# Mutating a minibinder against Erwinia Hcp

The target was an Erwinia effector of the Hcp family, associated with the type VI secretion system. Its site combined a short helical stretch, exposed strand phenylalanines and loops bearing acidic side chains. Everything said here about binding, structures and outcomes alike, was computed rather than measured.

Target sequence: MSTDIFLKIDGVTGESRDARHQGWIQIESFSWGATQPSGMETGSGGGSGKVIYRDLTVNAFIDKATSGLVRYVSNGKHINSVQLSSCKAGGEQLEFFRITLKQVMVTDVIFNGASEQDLFGVTYCFRAAEVSNHYFEQTQEGSRGAEFSSGWNIKENREI

Starting minibinder, 88 residues: SKERQELINRQLEALALVSIEMFKASGSDDPVAVYDAFLQLLKNFFKGSGSPVQKAVIEKLERLKELRRKKGIKSAEDAYEAYREFMQ

Predicted structure:
């Protein structure tokens, strides 16, 4: 009934024991999006407006991946690929949404506390040169249906 | 329970390793001081409201800090070795 969210970071191992996401990082929630400035709202001309892709922000519990992310945020080195996978919870655990980031910088590692949580929390933020996403429909039978995707080369400001 | 203890150990490991990465990034020549500052930050997040798991992790981090201080660690390698000894 709930959604399971997993994050794969090249070169960094998490603690997931999920059969299809072994070694991934379990993610509690995420936010991601894009904004196109407009001349009527922001003062920018339409032909000169550049899309702004927001950092991928994920909330997780601290795990063995966290020290690796602290290292990356400290040294500023790029990660080749980061992938977020949202799956419907249950026996089949069918993926319905995927975000893939390429040439990624870790911009933030933020430790959080919350009284209703048993574990220490952390927020990671990622900025990328390239982003793509996939949405997978579910059939009436509950299996994978049609796929829809888009991609953007943020650094070069062009569709991919 | 075994499940609770596994959670505590995993959180402790993660935070102990974070402390070492913070020292490596800090430019400091005193790893125990960096570790103590991180531990105080964590304690401030949960003062008066921490869960039993969080409180147990904090207690173990306090004991690890004491071991690191007693050993007079000066390097990230020393801090990691103290952590390994602590987890035995």
């Amino acid at each position: 009934m709930s959604t399971d969210i997993f994050l794969k970071i090249d070169g960094v191992t998490g603690e997931s024991r999920d059969a299809r996401h072994q070694g991934w990082i379990q993610i509690e929630s995420f936010s991601w999006g894009a904004t196109q400035p407009s001349g009527m709202e922001t003062g920018s001309g339409g032909g000169s407006g550049k899309v702004i892709y927001r950092d991928l922000t994920v909330n997780a519990f601290i795990d063995k991946a966290t020290s690796g992310l602290v290292r990356y945020v400290s040294n500023g080195k790029h990660i080749n690929s980061v992938q977020l996978s949202s799956c419907k919870a249950g026996g089949e655990q069918l993926e319905f949404f995927r975000i893939t980031l390429k040439q990624v910088m870790v911009t933030d590692v933020i430790f959080n506390g919350a009284s209703e949580q048993d574990l220490f929390g952390v927020t990671y933020c990622f900025r990328a040169a390239e982003v793509s996403n996939h949405y997978f429909e579910q059939t009436q039978e509950g299996s994978r249906g049609a796929e829809f995707s888009s991609g953007w080369n943020i650094k070069e400001n062009r569709e991919i | 329970s075994k499940e609770r203890q596994e959670l505590i150990n995993r959180q402790l490991e993660a935070l102990a390793l974070v402390s070492i990465e913070m020292f490596k990034a800090s430019g400091s020549d005193d790893p125990v001081a960096v570790y103590d500052a991180f531990l105080q930050l964590l304690k401030n997040f949960f003062k008066g409201s921490g869960s039993p798991v969080q409180k147990a992790v904090i207690e173990k981090l306090e004991r690890l800090k004491e071991l690191r201080r007693k050993k007079g660690i000066k390097s990230a390698e020393d801090a990691y070795e103290a952590y390994r000894e602590f987890m035995q």

Mutated residues below belong to the binder, and their contact partners to the target. Each mutant was made from the best design so far and compared with it.

## 1. Positions 15 and 21

The first mutant had isoleucine in place of Leu15, which touched Ile62 and Phe120, and asparagine in place of Glu21, which formed a salt bridge with Arg71. It scored below the starting design. Ile15 kept both partners, while Asn21 hydrogen-bonded to the Ser67 backbone but lost Val70 and Arg71. The missing charge pair may have mattered, though neither mutation was isolated.

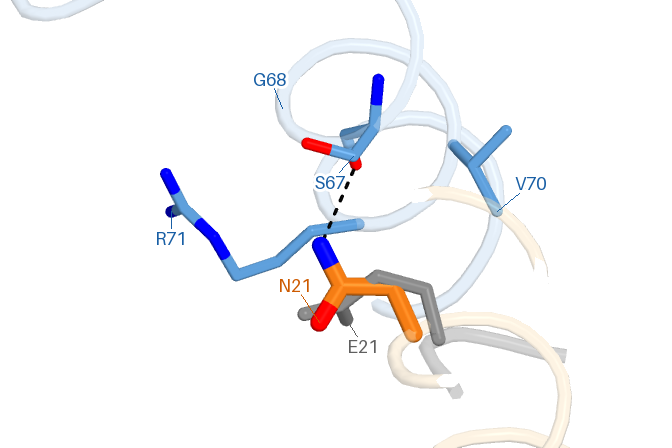
Asparagine (orange) in place of Glu21 (gray), with target Ser67, Val70 and Arg71 (blue). The close-ups each come from a single predicted structure, whose polar contacts are dashed; a bond that most other predictions lack is treated as absent in the text.

## 2. Position 14

Tyrosine went in place of Ala14, a first-helix residue lying against Ile62 and Asp63. This was predicted to stabilize the complex and was kept. Tyr14 additionally reached Lys64 and hydrogen-bonded to Glu15. The wider coverage apparently outweighed the loss of binder Arg10's salt bridge to Glu15.

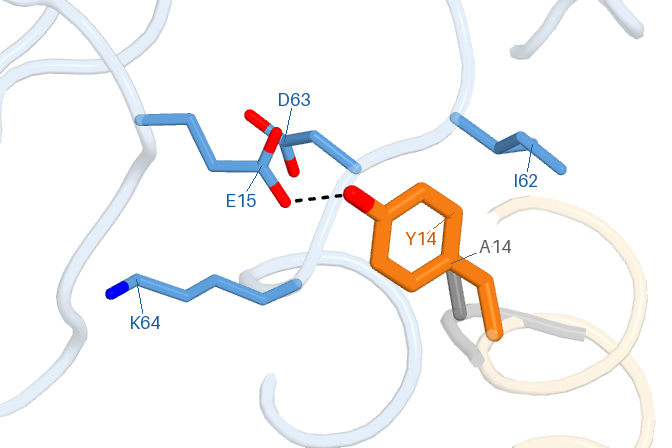
Tyrosine in place of Ala14, with target Glu15, Ile62, Asp63 and Lys64.

## 3. Positions 18 and 54

Tyrosine in place of Val18 came with asparagine in place of Gln54. The valine had nestled among Thr66, Ser67, Val70 and Phe111, and the glutamine had hydrogen-bonded to the Gln117 and Leu119 backbones. By the model, this mutant was far less likely to bind. It could not be placed reliably, so crowding at 18 and insufficient reach at 54 remained guesses.

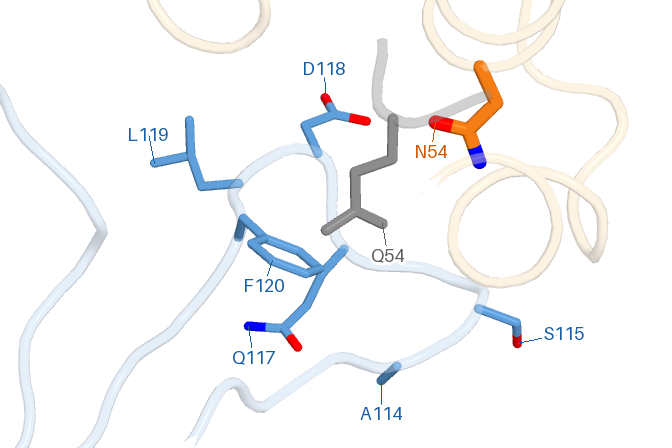
Asparagine in place of Gln54, with target Gln117, Asp118, Leu119 and Phe120.

## 4. Position 14

Lysine was tried in place of Tyr14, which spanned Glu15, Ile62, Asp63 and Lys64. The mutant scored far below the best design so far. Lys14 formed a salt bridge with Glu15 but lost Lys64, and binder Ile58 left Phe120. A charge pair seemed a poor substitute for the ring's broad surface.

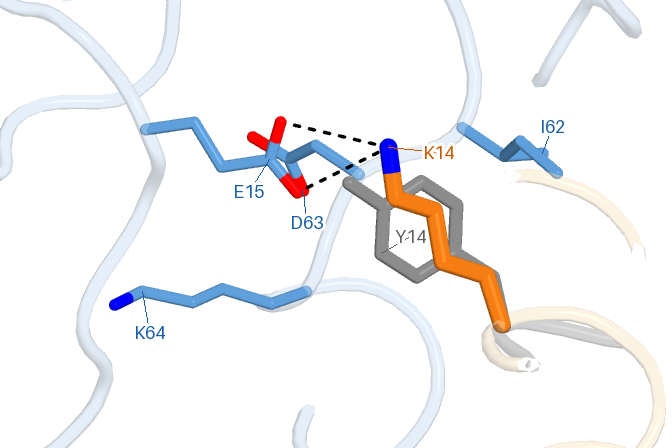
Lysine in place of Tyr14, with target Glu15, Ile62, Asp63 and Lys64.

## 5. Positions 17 and 54

This mutant carried isoleucine in place of Leu17, which grazed Ser67, and glutamate in place of Gln54, which bonded to loop backbone beside Asp118. The pair was predicted to destabilize the complex greatly. No dependable arrangement emerged, but glutamate lacks glutamine's hydrogen-bond donor and might have been repelled by Asp118.

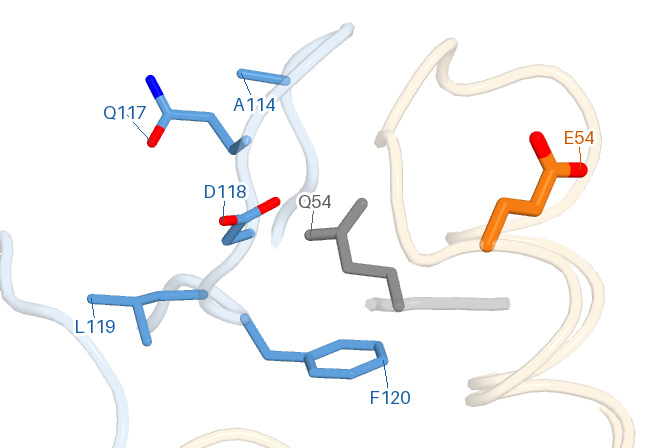
Glutamate in place of Gln54, overlaid on the earlier design's pose, with target Gln117, Asp118 and Leu119.

## 6. Positions 45 and 68

Leucine went in place of Phe45, which met Phe111 from the second helix, and methionine in place of Arg68, which had no lasting target contact. The result was more likely to bind, by the model, and both mutations were carried forward. Leu45 touched Asn112 as well as Phe111, while Met68 stayed off the interface. Leucine may have fitted better, although an indirect effect of methionine remained possible.

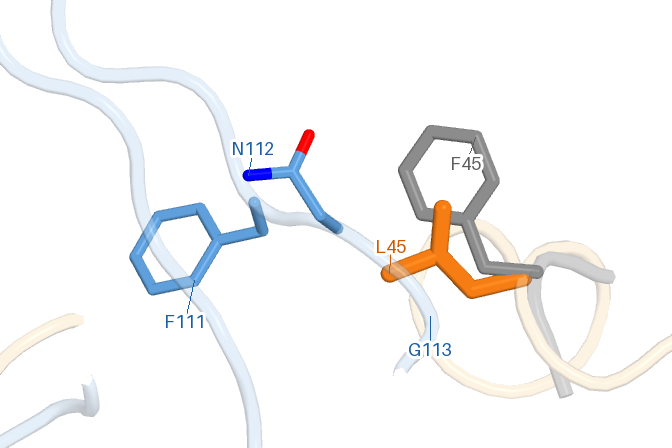
Leucine in place of Phe45, with target Phe111, Asn112 and Gly113.

## 7. Position 42

Serine was put in place of Leu42, which rested against Phe120. The mutant scored below the best design so far. Ser42 still touched Phe120, but binder Gln11, Gln54 and Val57 no longer packed against it, suggesting that a small polar residue loosened the ring's enclosure.

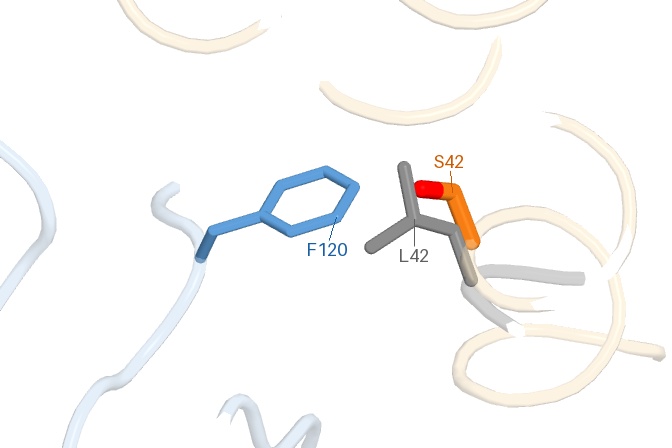
Serine in place of Leu42, with target Phe120.

## 8. Positions 14 and 46

Tryptophan in place of Tyr14, the hydrogen-bond partner of Glu15, accompanied valine in place of Phe46, which touched Phe120. The mutant scored about level with the best design so far and was not kept. Both new residues retained their predecessors' contacts. Tryptophan plausibly did tyrosine's job, though opposing effects could have cancelled.

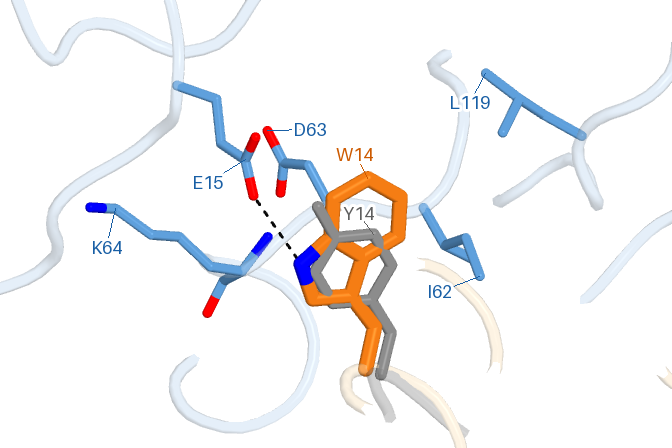
Tryptophan in place of Tyr14, with target Glu15, Ile62, Asp63 and Lys64.

## 9. Positions 46 and 50

Tyrosine went in place of Phe46, beside Phe120, and lysine in place of Gly50, a loop residue without a steady partner. Together they were predicted to stabilize the complex, and both were kept. Tyr46 retained Phe120, added Gly113 and Ala114, and hydrogen-bonded to the Asn112 and Gly121 backbones. Lys50 only brushed Ser115, making the new hydroxyl the likelier, though unproven, cause.

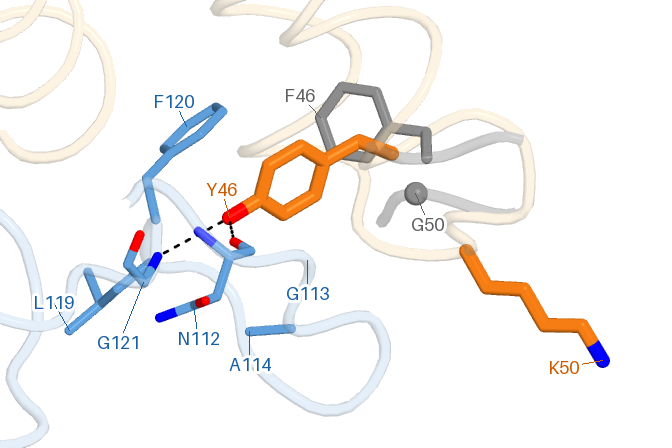
Tyrosine in place of Phe46 and lysine in place of Gly50, with target Asn112, Phe120 and Gly121.

## 10. Position 54

Leucine was tried in place of Gln54, which now bonded to the Ala114, Gln117 and Leu119 backbones. Predicted binding was essentially unchanged, and glutamine stayed. Leu54 gave up those bonds but lay against Asp118, Leu119 and Phe120, while binder Gln11 gained backbone bonds to Asp118 and Phe120. These contacts may have compensated.

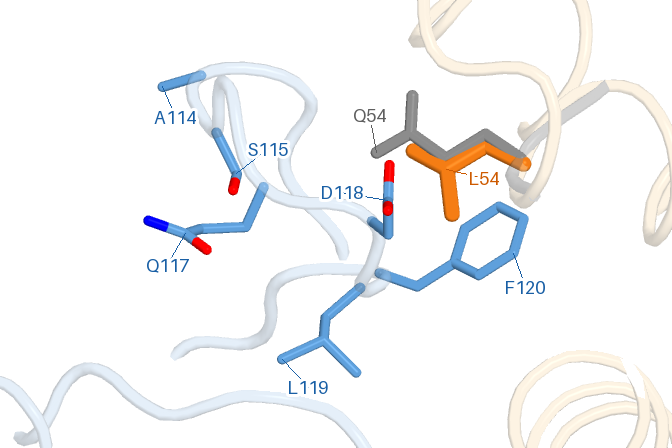
Leucine in place of Gln54, with target Asp118, Leu119 and Phe120.

## 11. Positions 42 and 51

This mutant had methionine in place of Leu42, by now only skimming Phe120, and threonine in place of Ser51, which hydrogen-bonded to Asp118. By the model, it was less likely to bind. Met42 reached Phe111 and Phe120, and Thr51 kept the bond and added Gln117. Binder Gln54 lost its bond to Ala114, but the contacts offered no clear explanation.

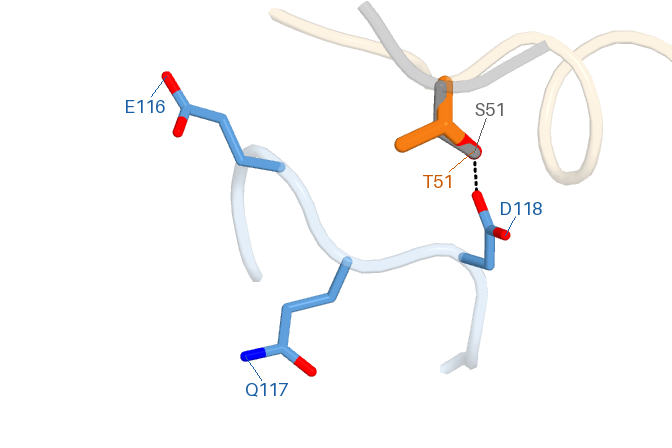
Threonine in place of Ser51, with target Glu116, Gln117 and Asp118.

## 12. Positions 14 and 15

Phenylalanine went in place of Tyr14, which bonded to target Glu15, and valine in place of Leu15, which contacted Ile62 and Phe120. The combination scored below the best design so far. Phe14 kept the packing without the hydrogen bond, and the shorter Val15 scarcely reached its partners. Either loss could have been responsible.

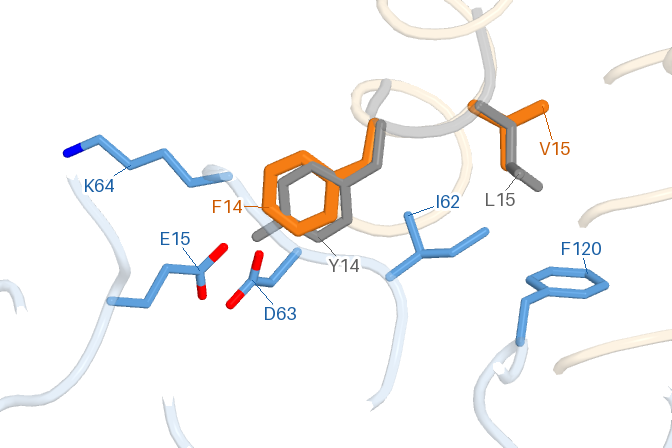
Phenylalanine in place of Tyr14 and valine in place of Leu15, with target Glu15, Ile62 and Phe120.

## 13. Positions 45 and 46

Serine in place of Leu45, which covered Phe111 and Asn112, was paired with glutamine in place of Tyr46, which bonded to Asn112 and Gly121. The model predicted a destabilized complex. Ser45 lost Phe111, and Gln46 kept only a glancing contact with Phe120. These smaller polar residues probably left the target's rings poorly covered.

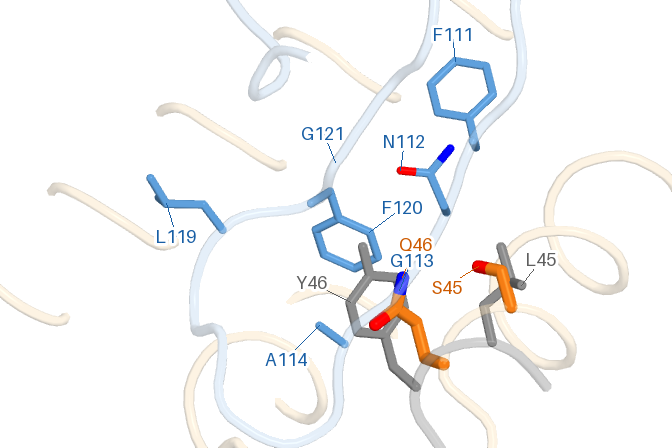
Serine in place of Leu45 and glutamine in place of Tyr46, with target Phe111, Asn112 and Phe120.

## 14. Positions 14 and 45

Aspartate went in place of Tyr14, Glu15's partner, and glutamine in place of Leu45, which leaned on Phe111. The mutant was less likely to bind, by the model. Asp14 lost Ile62 and Lys64 and brought negative charge near Glu15, while Gln45 traded packing against Phe111 for a bond to its backbone. Repulsion and lost nonpolar contact may both have contributed.

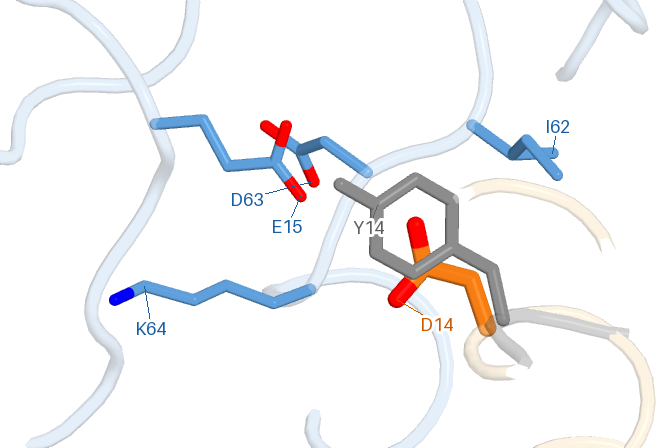
Aspartate in place of Tyr14, with target Glu15, Ile62, Asp63 and Lys64.

## 15. Position 42

Histidine was put in place of Leu42, at the fringe of Phe120. This mutant scored far below the best design so far. His42 pressed against Phe120, but binder Gln11 lost its packing with Ile62 and Phe120, and binder Glu21 its salt bridge. The rigid, polar ring may have shifted the wider interface.

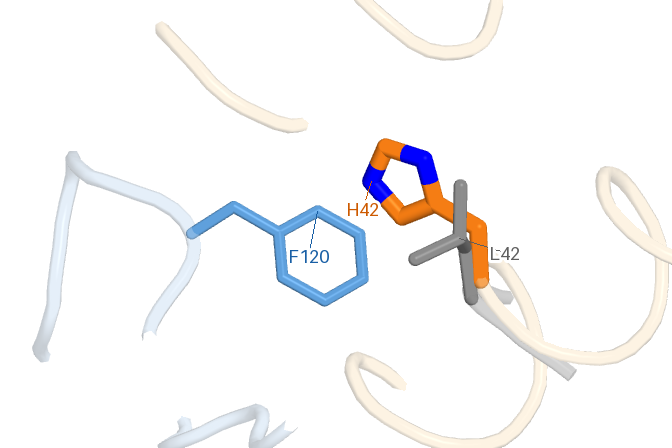
Histidine in place of Leu42, with target Phe120.

## 16. Position 21

Aspartate was tried in place of Glu21, which touched Ser67 and Val70 and paired with Arg71. The mutation was predicted to destabilize the complex. Asp21 made only a hydrogen bond to Ser67. Although equally charged, it was apparently too short to reach Arg71.

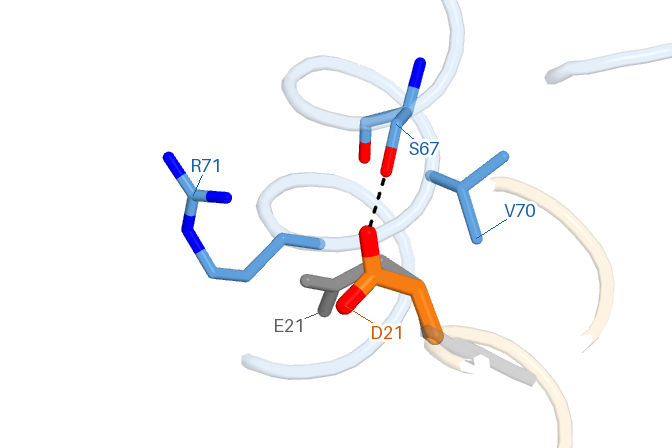
Aspartate in place of Glu21, with target Ser67, Val70 and Arg71.

## 17. Positions 17 and 46

Isoleucine in place of Leu17, at the edge of Ser67, came with arginine in place of Tyr46, which bonded to Asn112 and Gly121. The mutant scored below the best design so far. Ile17 remained peripheral, while Arg46 lost the backbone bonds and hardly met Phe120, pointing to tyrosine's removal as the likelier cause.

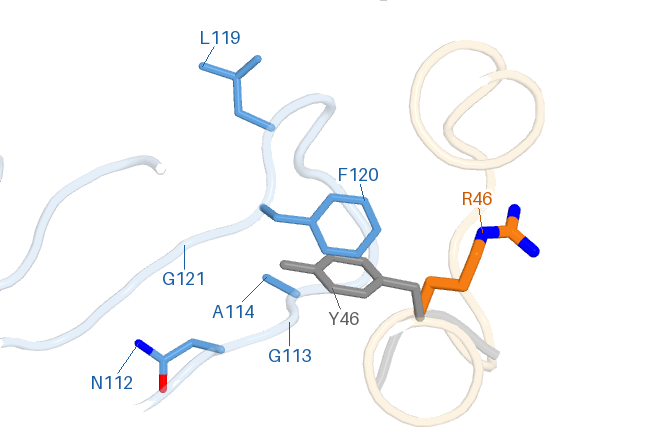
Arginine in place of Tyr46, with target Asn112, Phe120 and Gly121.

## The resulting design

Mutant 9 was the overall best, scoring far above the start with a confidently predicted interface. It carried tyrosine in place of both Ala14 and Phe46, leucine in place of Phe45, lysine in place of Gly50 and methionine in place of Arg68.

Final sequence: SKERQELINRQLEYLALVSIEMFKASGSDDPVAVYDAFLQLLKNLYKGSKSPVQKAVIEKLERLKELMRKKGIKSAEDAYEAYREFMQ

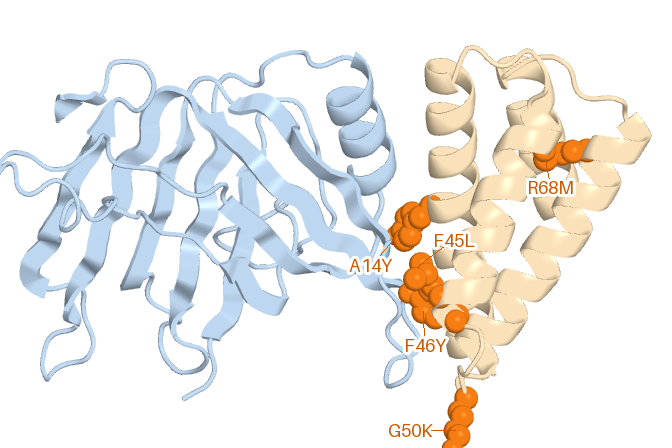
The final complex, with the target pale blue, the binder pale orange and side chains differing from the start as orange spheres.

## What this target wants from a binder

The predictions favored nonpolar cover for the target's phenylalanines: binder Val18, Met22, Phe38 and Leu45 around Phe111, and binder Leu15, Val57 and Ile58 around Phe120. They also favored hydrogen-bonding aromatic rings, with binder Tyr14 reaching Glu15 and binder Tyr46 reaching the Asn112 and Gly121 backbones. Glutamate at binder position 21 had the length to pair with Arg71, leucine did best at 42, and 54 accepted glutamine or leucine.

Single mutations argued against lysine at 14, aspartate at 21, and serine or histidine at 42. Paired mutations warned, less certainly, against aspartate at 14, valine at 15, a bulky ring at 18, polar residues at 45, glutamine or arginine at 46, and asparagine or glutamate at 54.